The binder, a nanobody, covers a helical face rich in charged side chains, an adjoining patch of strands bearing aromatic rings, and the loops around them. This surface belongs to the ribosomal protein S18 acetylase RimI from Allokutzneria.

Target sequence: MSEDLRIRAADLADLDDLSEIHTRARASYYRGHVDERVLVDPDQAARRRDVIEGFLYSPDQALLCAELDGRLVGFTAAGPSHDPDADPARVGELYSLYVAPPSWRRGVGGELLRAAVSRLRVSFGYLTLWVWERNARARSFFAARGWWLDEMARRADCPSFVRYQRHL

Starting nanobody: QLQLVESGGGLVQAGGSMRLSCAASGSIANYLMGWHRQAPGKQRELVAAIAINYIGYDDSVKGRFTISRDNTKNTVYLQMNSLKVEDTAVYYCARYHFDSGWGLAYWGQGTQVTVSS

Folding the sequences together gives this model.
């Protein structure tokens, strides 16, 4: 079977599929750690869809999706840093990177990350991202690709998240 | 850097009304914004949230509170009507990180609301 992986900008027609990917990916790594009702709450799904839509309307942000054999299998969002300790004109941020579980280990995440970094390096020389400290898969994925833990970063209101950084 | 500044809190009689404002130092358009509250000895809890098309409320405030925003002023509002003593709390404005639930957000300093009987 041929395998055709494409990375492209998302559009409005993609939102339902992207919201479903987001929900399934979150369920995969939070299962057993949060109340199942939180993971499947339809109100939370509606909120996330609206947030994803917001990336489409922000000209300094990118929303990229991955197609594998014509089906959406992942997405990434990126733009200026939202962190209080960062100058958004100088620091870029990877806001999200999700791949649907059936498509793991096919290089989709790596291609999405490469595309997001390609967009960000136009404007930024220093990048950050936040990841749940117990998300071992994500932490290993980024570490293998040149990101490293920012041991000095702290969020008093979110102690269970850690920041990774990368110089370009 | 994003700054969120809440205002409009104070003392109000039960049954009264109050409007909170949250002024942001940057754009809030297209972001999920919200209000949380924390009563003494309790965990911070969601009150209301607003995004492009989405508006949601905690069950305890539905019908009494209205969240809104003015993107040209980068301001989010919480209109609170029919206030009850149990609404007494510090109210915090938040802009949520895109990928978190309610746990990772950028917070204001808070404004005290006290509802007297």
């Amino acid at each position: 079977m041929s395998e055709d992986l494409r990375i492209r900008a998302a559009d409005l027609a993609d939102l339902d599929d992207l919201s479903e990917i987001h929900t399934r990916a979150r369920a995969s790594y939070y299962r057993g750690h949060v109340d199942e009702r939180v993971l499947v709450d339809p109100d939370q799904a509606a909120r996330r869809r609206d947030v994803i839509e917001g990336f489409l309307y922000s000209p300094d942000q990118a929303l990229l999706c991955a197609e594998l054999d014509g089906r959406l299998v992942g997405f990434t969002a990126a733009g200026p840093s939202h962190d209080p300790d960062a100058d958004p004109a100088r620091v870029g941020e990877l806001y999200s990177l999700y791949v649907a579980p059936p498509s793991w280990r096919r290089g989709v995440g790596g291609e999405l990350l490469r595309a997001a970094v390609s967009r960000l390096r136009v404007s930024f020389g220093y990048l950050t991202l936040w990841v749940w400290e117990r998300n071992a898969r994500a932490r290993s994925f980024f570490a293998a690709r040149g990101w490293w833990l920012d041991e000095m970063a702290r969020r008093a209101d979110c102690p269970s998240f850690v920041r990774y950084q990368r110089h370009l | 850097q994003l700054q969120l500044v809440e205002s409009g809190g104070g003392l109000v009689q039960a049954g009264g009304s109050m409007r909170l404002s949250c002024a942001a130092s940057g754009s809030i358009a297209n972001y999920l914004m919200g209000w949380h509250r924390q009563a003494p000895g309790k965990q911070r809890e969601l009150v209301a949230a607003i995004a492009i098309n989405y508006i949601g409320y905690d069950d305890s405030v539905k019908g009494r509170f209205t969240i809104s925003r003015d993107n040209t002023k980068n301001t989010v509002y919480l209109q609170m009507n029919s206030l009850k003593v149990e609404d007494t709390a510090v109210y915090y404005c938040a802009r949520y990180h895109f990928d978190s639930g309610w746990g990772l957000a950028y917070w204001g300093q808070g404004t005290q609301v006290t509802v007297s009987s």

All structures here are models, so every effect on binding is computed rather than measured. Numbering is sequential along each chain and follows no antibody scheme. Each variant changes the binder and is compared with the current lead, initially the starting nanobody.

## Variant 1

Problem: In CDR2, Ala51 rests against target Asp50, while Ile52 touches target Tyr57 and hydrogen-bonds to Asp50 through its backbone. What does Ala51→Leu/Ile52→Val do?

Solution: Predicted binding is greatly reduced, and the variant cannot be placed reliably on the target. Leucine may crowd the helix, or valine may fit it poorly; the pair leaves this open.

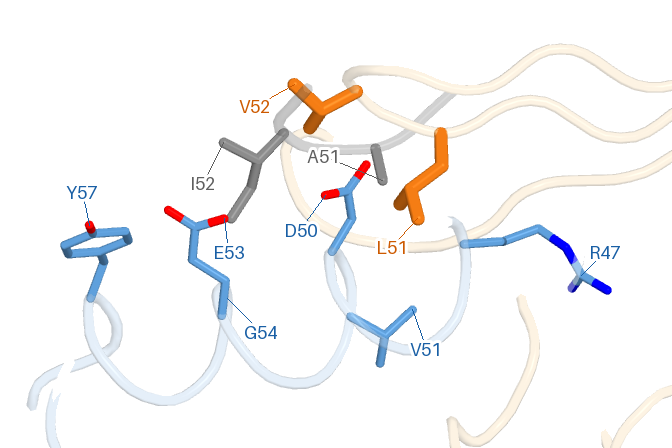
Ala51→Leu/Ile52→Val near target Asp50 and Tyr57, with old side chains gray, new ones orange and target residues blue. Only one of the repeated predictions is pictured each time, with dashes for its possible hydrogen bonds; the text counts only contacts that most of the models share.

## Variant 2

Problem: Asn30 in CDR1 grazes target Gly54, Tyr57 and Ser58, and Arg95 in CDR3 just reaches target His82. How does Asn30→Tyr/Arg95→Thr fare?

Solution: It ranks far worse, with no dependable model of the complex. Such light contacts do not explain so large a loss.

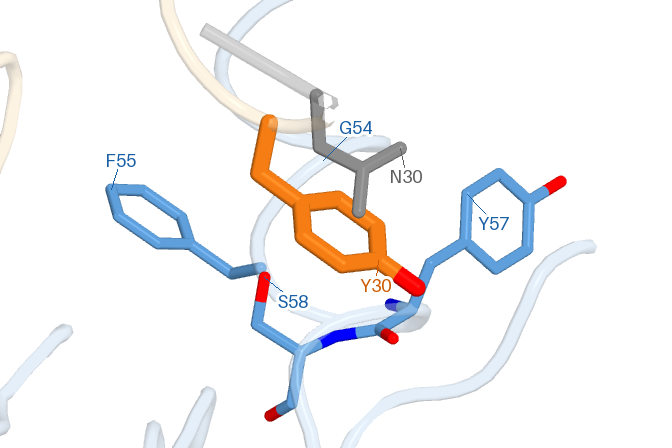
Asn30→Tyr, overlaid on the earlier design's pose, near target Gly54, Tyr57 and Ser58.

## Variant 3

Problem: Phe98 in CDR3 nestles among target Val51, Phe55, His82 and Tyr95. What follows from Phe98→Ile?

Solution: Predicted affinity falls, and the binding position becomes uncertain. Isoleucine is still hydrophobic, so these largely aromatic surroundings probably prefer a flat ring.

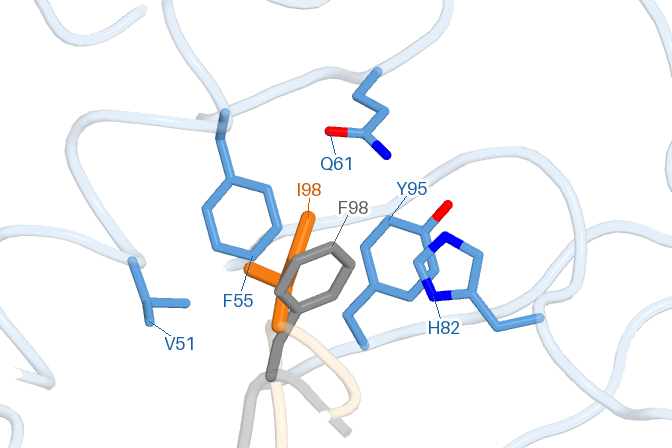
Phe98→Ile, overlaid on the earlier design's pose, among target Phe55, His82 and Tyr95.

## Variant 4

Problem: Ala51 lies against target Asp50. What happens when Ala51→Gly removes its methyl group?

Solution: Predicted binding is greatly improved, and this variant becomes the current lead. Gly51 only brushes Asp50. Binder His97, Phe98 and Trp102 gain packing against target His82, Ala77 and Tyr30, respectively, while binder Tyr31 leaves His82 and binder Asn53 loses a hydrogen bond to Asp50. Extra room or backbone freedom may let the nanobody settle differently.

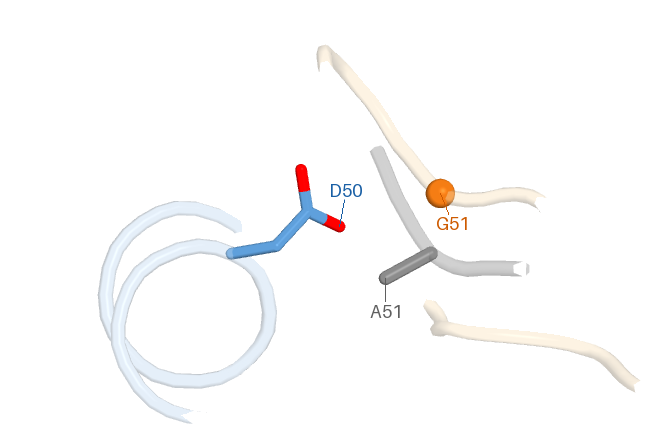
Ala51→Gly beside target Asp50.

## Variant 5

Problem: Tyr106 in CDR3 leans on target His82 and hydrogen-bonds to its backbone. How does Tyr106→Trp compare?

Solution: The change is computed to be unfavorable. Trp106 contacts target Pro84 instead, suggesting that the larger ring cannot reproduce tyrosine's fit and hydrogen bond at His82.

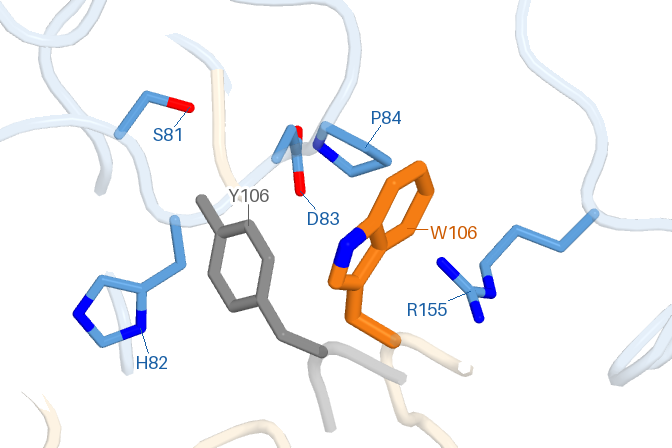
Tyr106→Trp near target His82, Asp83 and Pro84.

## Variant 6

Problem: In CDR3, His97 sits against target His82, and Gly101 skims target Arg26 and Tyr30. What is the effect of His97→Leu/Gly101→Leu?

Solution: Predicted binding is essentially unchanged, so the current lead stays. Leu97 keeps the His82 contact, and Leu101 reaches target Arg26 and Gln44. Hydrophobic contact with these polar partners may add little, or the changes may offset each other.

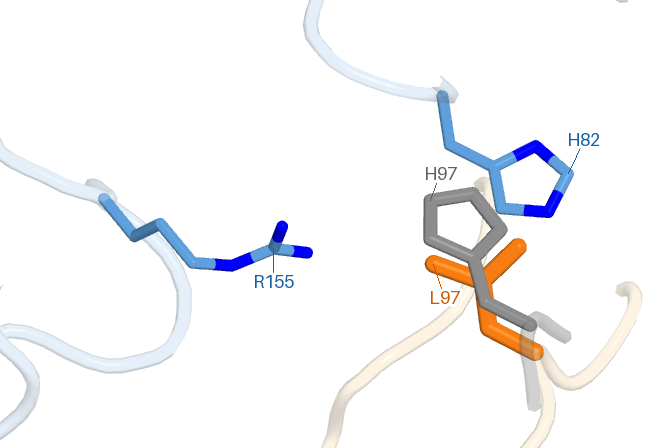
His97→Leu near target His82 and Arg155.

## Variant 7

Problem: Asn53 in CDR2 hydrogen-bonds to target Glu53 and, through its backbone, to Asp50. Phe98 occupies a pocket that includes target Phe55 and Tyr95. Where does Asn53→Arg/Phe98→Tyr rank?

Solution: It ranks better, and both changes join Gly51 in the current lead. Arg53 keeps the backbone bond and forms a salt bridge with target Glu53, despite the like charge of target Arg49 nearby. Tyr98 stays against Phe55 and Tyr95 and hydrogen-bonds to target Glu93. Either new pairing with a carboxylate could account for the gain.

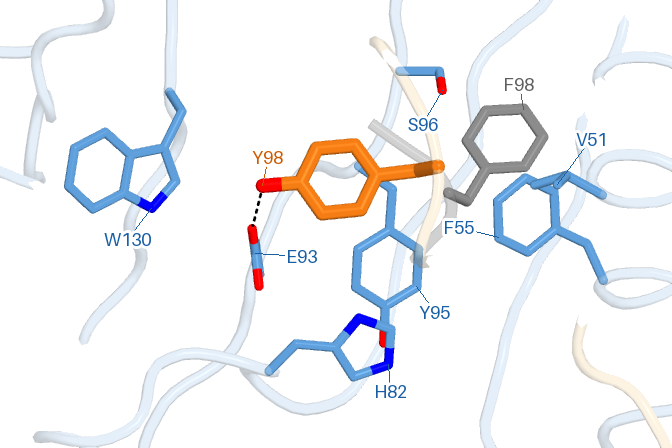
Phe98→Tyr among target Phe55, Glu93 and Tyr95.

## Variant 8

Problem: Tyr31 in CDR1 now hydrogen-bonds to target Gln61, and Arg95 lightly touches target His82. What does Tyr31→Asp/Arg95→Leu bring?

Solution: Computed binding goes down. Neither new residue holds a steady target contact, and binder Tyr106 trades its bond to the His82 backbone for one to target Asp83. Aspartate may be too short to reach Gln61, though losing the arginine could also matter.

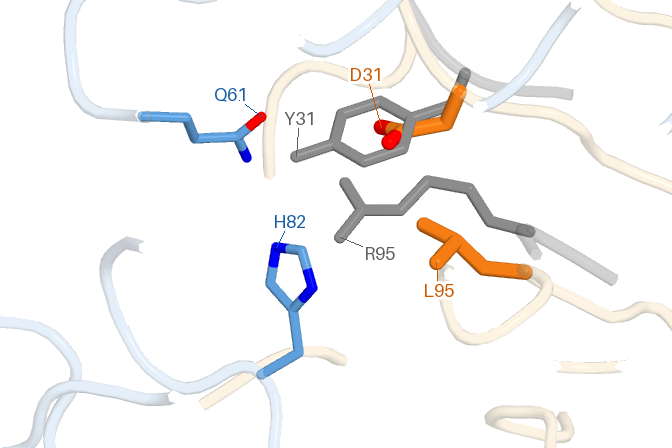
Tyr31→Asp/Arg95→Leu with target Gln61 and His82.

## Variant 9

Problem: Ile52 lies against target Glu53 and Tyr57, its backbone bonded to target Asp50. How does the interface respond to Ile52→Glu?

Solution: Predicted affinity falls sharply, and no trustworthy binding arrangement emerges. Glutamate probably gives up a close hydrophobic fit while bringing negative charge toward the target's Asp50 and Glu53.

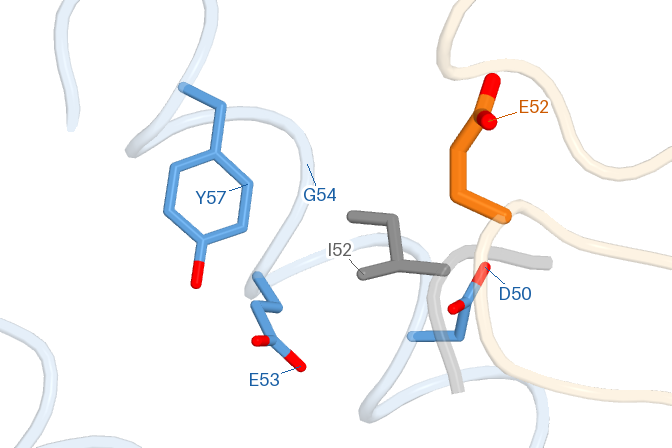
Ile52→Glu near target Asp50, Glu53 and Tyr57.

## Variant 10

Problem: Tyr54 in CDR2 stretches along target Asp43, Ala46, Arg47 and Asp50, with side-chain hydrogen bonds to Asp43 and Arg47. What comes of Tyr54→Asp?

Solution: This change is computed to be strongly unfavorable, leaving the binder's placement unresolved. Aspartate lacks the ring's reach and breadth, and the target's nearby aspartates likely repel it.

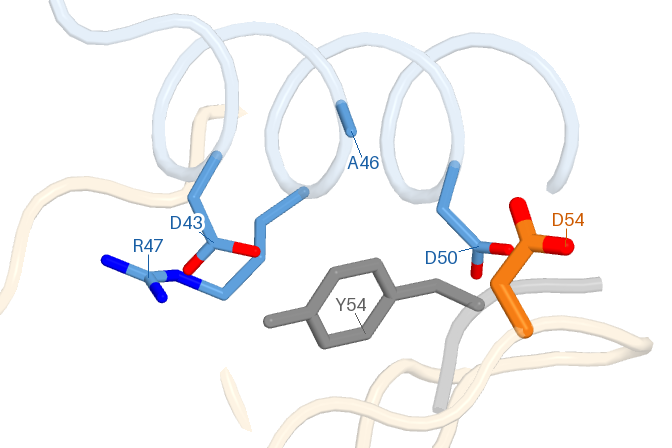
Tyr54→Asp, overlaid on the earlier design's pose, beside target Asp43, Arg47 and Asp50.

## Variant 11

Problem: Gly51 brushes target Asp50, while Gly103 in CDR3 has glancing contact with target Arg155, Asp157 and Cys158. How does Gly51→Lys/Gly103→Met perform?

Solution: The variant ranks far worse and yields no reliable complex. Crowding at position 51 would agree with the leucine, alanine and glycine results there, but methionine may contribute too.

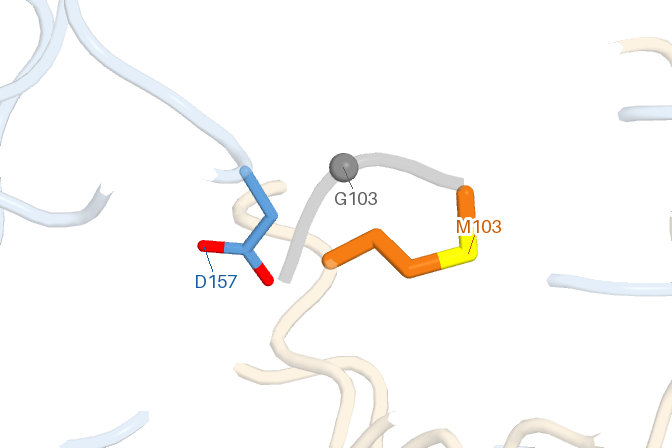
Gly103→Met, overlaid on the earlier design's pose, near target Asp157.

## Variant 12

Problem: Asn30 now touches target Tyr57 and hydrogen-bonds to its backbone, while Tyr31 bonds to target Gln61. What results from Asn30→Gly/Tyr31→Phe?

Solution: Computed binding goes down steeply. Gly30 only grazes target Gly54, and Phe31 lies against target His82. Removing the polar groups behind both hydrogen bonds is a plausible cause, though each change's share is unknown.

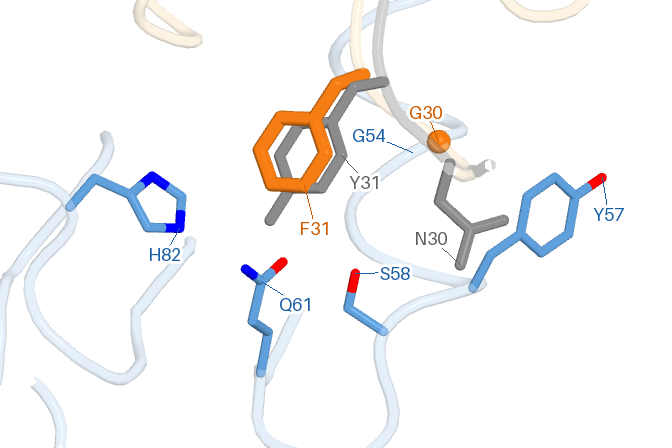
Asn30→Gly/Tyr31→Phe near target Tyr57, Gln61 and His82.

## Variant 13

Problem: Leu32 in CDR1 fits against target Arg47 and Val51. What difference does Leu32→Phe make?

Solution: Predicted binding is much reduced. Phe32 keeps the same partners, but binder Gln1 and His97 lose hydrogen bonds to target Ala86 and His82, respectively. The bulkier ring may nudge the nanobody out of position.

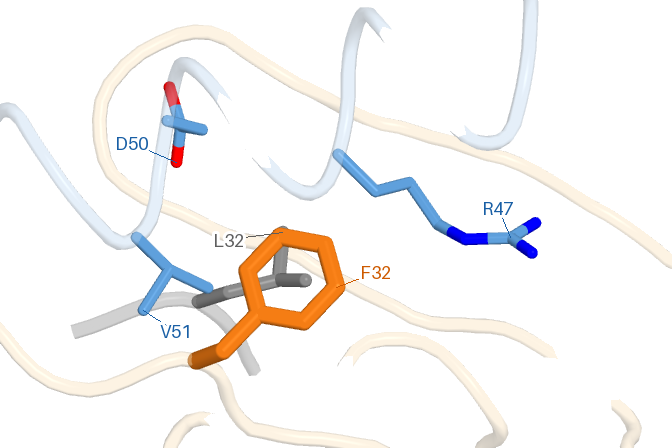
Leu32→Phe beside target Arg47 and Val51.

## Variant 14

Problem: Ala105 in CDR3 hydrogen-bonds through its backbone to target Arg155. How does Ala105→Tyr rank?

Solution: It ranks about the same and is not carried forward. The backbone bond persists, and the ring finds no steady target partner, which suggests that this side chain matters little.

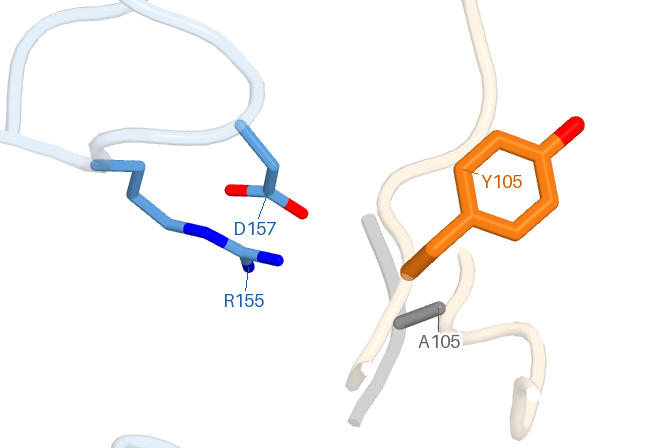
Ala105→Tyr near target Arg155 and Asp157.

## Variant 15

Problem: Asn30 contacts target Tyr57 and bonds to its backbone. What happens with Asn30→Ser alone?

Solution: Predicted affinity falls. Ser30 instead touches target Gly54 and hydrogen-bonds to target Ser58, while binder Gln1, Tyr54 and His97 lose hydrogen bonds. Asparagine's length and amide seem to suit this spot, consistent with the variants carrying tyrosine or glycine here.

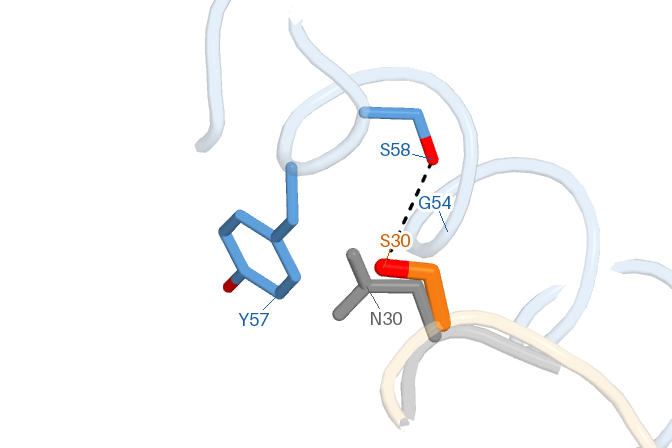
Asn30→Ser beside target Gly54, Tyr57 and Ser58.

## Variant 16

Problem: Ile52 meets target Glu53 and Tyr57, with a backbone bond to target Asp50. What is the effect of Ile52→Leu?

Solution: The variant ranks far worse. Leu52 retains those contacts, so they do not explain the drop, although binder Gln1 loses its bond to target Ala86 and binder Trp107 its packing against target Asp157. Since the valine and glutamate variants also rank poorly, isoleucine's exact shape may matter.

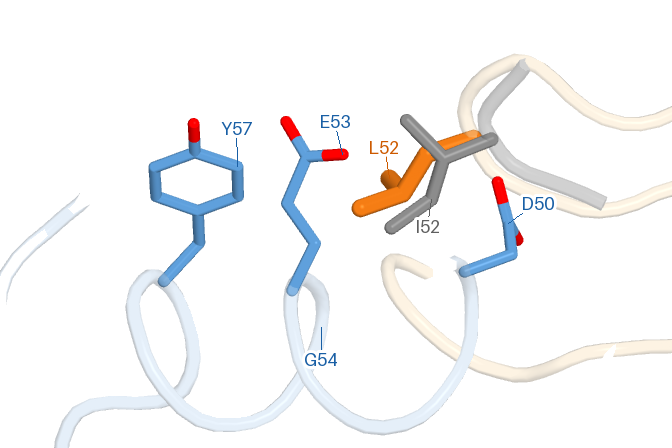
Ile52→Leu near target Asp50, Glu53 and Tyr57.

## What the target favors

The best design overall is variant 7, which carries Ala51→Gly/Asn53→Arg/Phe98→Tyr and ranks far better than the start. Its modeled interface is moderately confident.

Final sequence: QLQLVESGGGLVQAGGSMRLSCAASGSIANYLMGWHRQAPGKQRELVAAIGIRYIGYDDSVKGRFTISRDNTKNTVYLQMNSLKVEDTAVYYCARYHYDSGWGLAYWGQGTQVTVSS

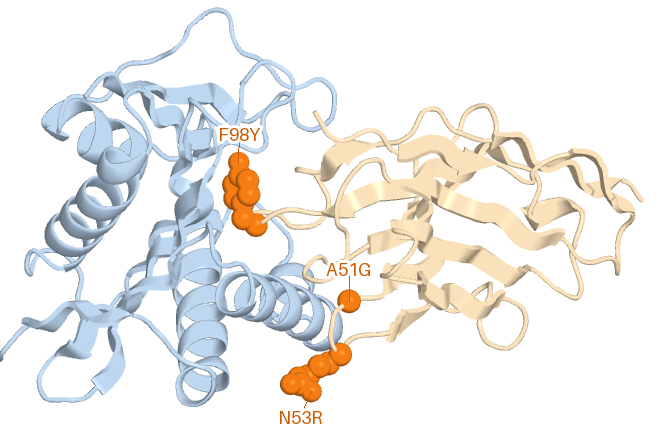
The whole final complex, with the target pale blue, the binder pale orange and side chains that differ from the start as orange spheres.

Along the target's helical face, the predictions favor a closely fitted CDR2: glycine at 51, isoleucine at 52 and tyrosine at 54, with backbone hydrogen bonds to target Asp50. In CDR1 they favor asparagine at 30, leucine at 32 and, on evidence from paired changes only, tyrosine at 31.

In CDR3, they favor an aromatic ring at 98 and tyrosine at 106 against target His82. Binder Arg53 and Tyr98 are favored as a pair, meeting target Glu53 and Glu93. Leucines at 97 and 101 together, or tyrosine at 105, are tolerated without predicted gain.

The predictions argue against acidic side chains at binder positions 52 and 54, added bulk at 32, 106 and probably 51, and even a swap of isoleucine for its isomer at 52.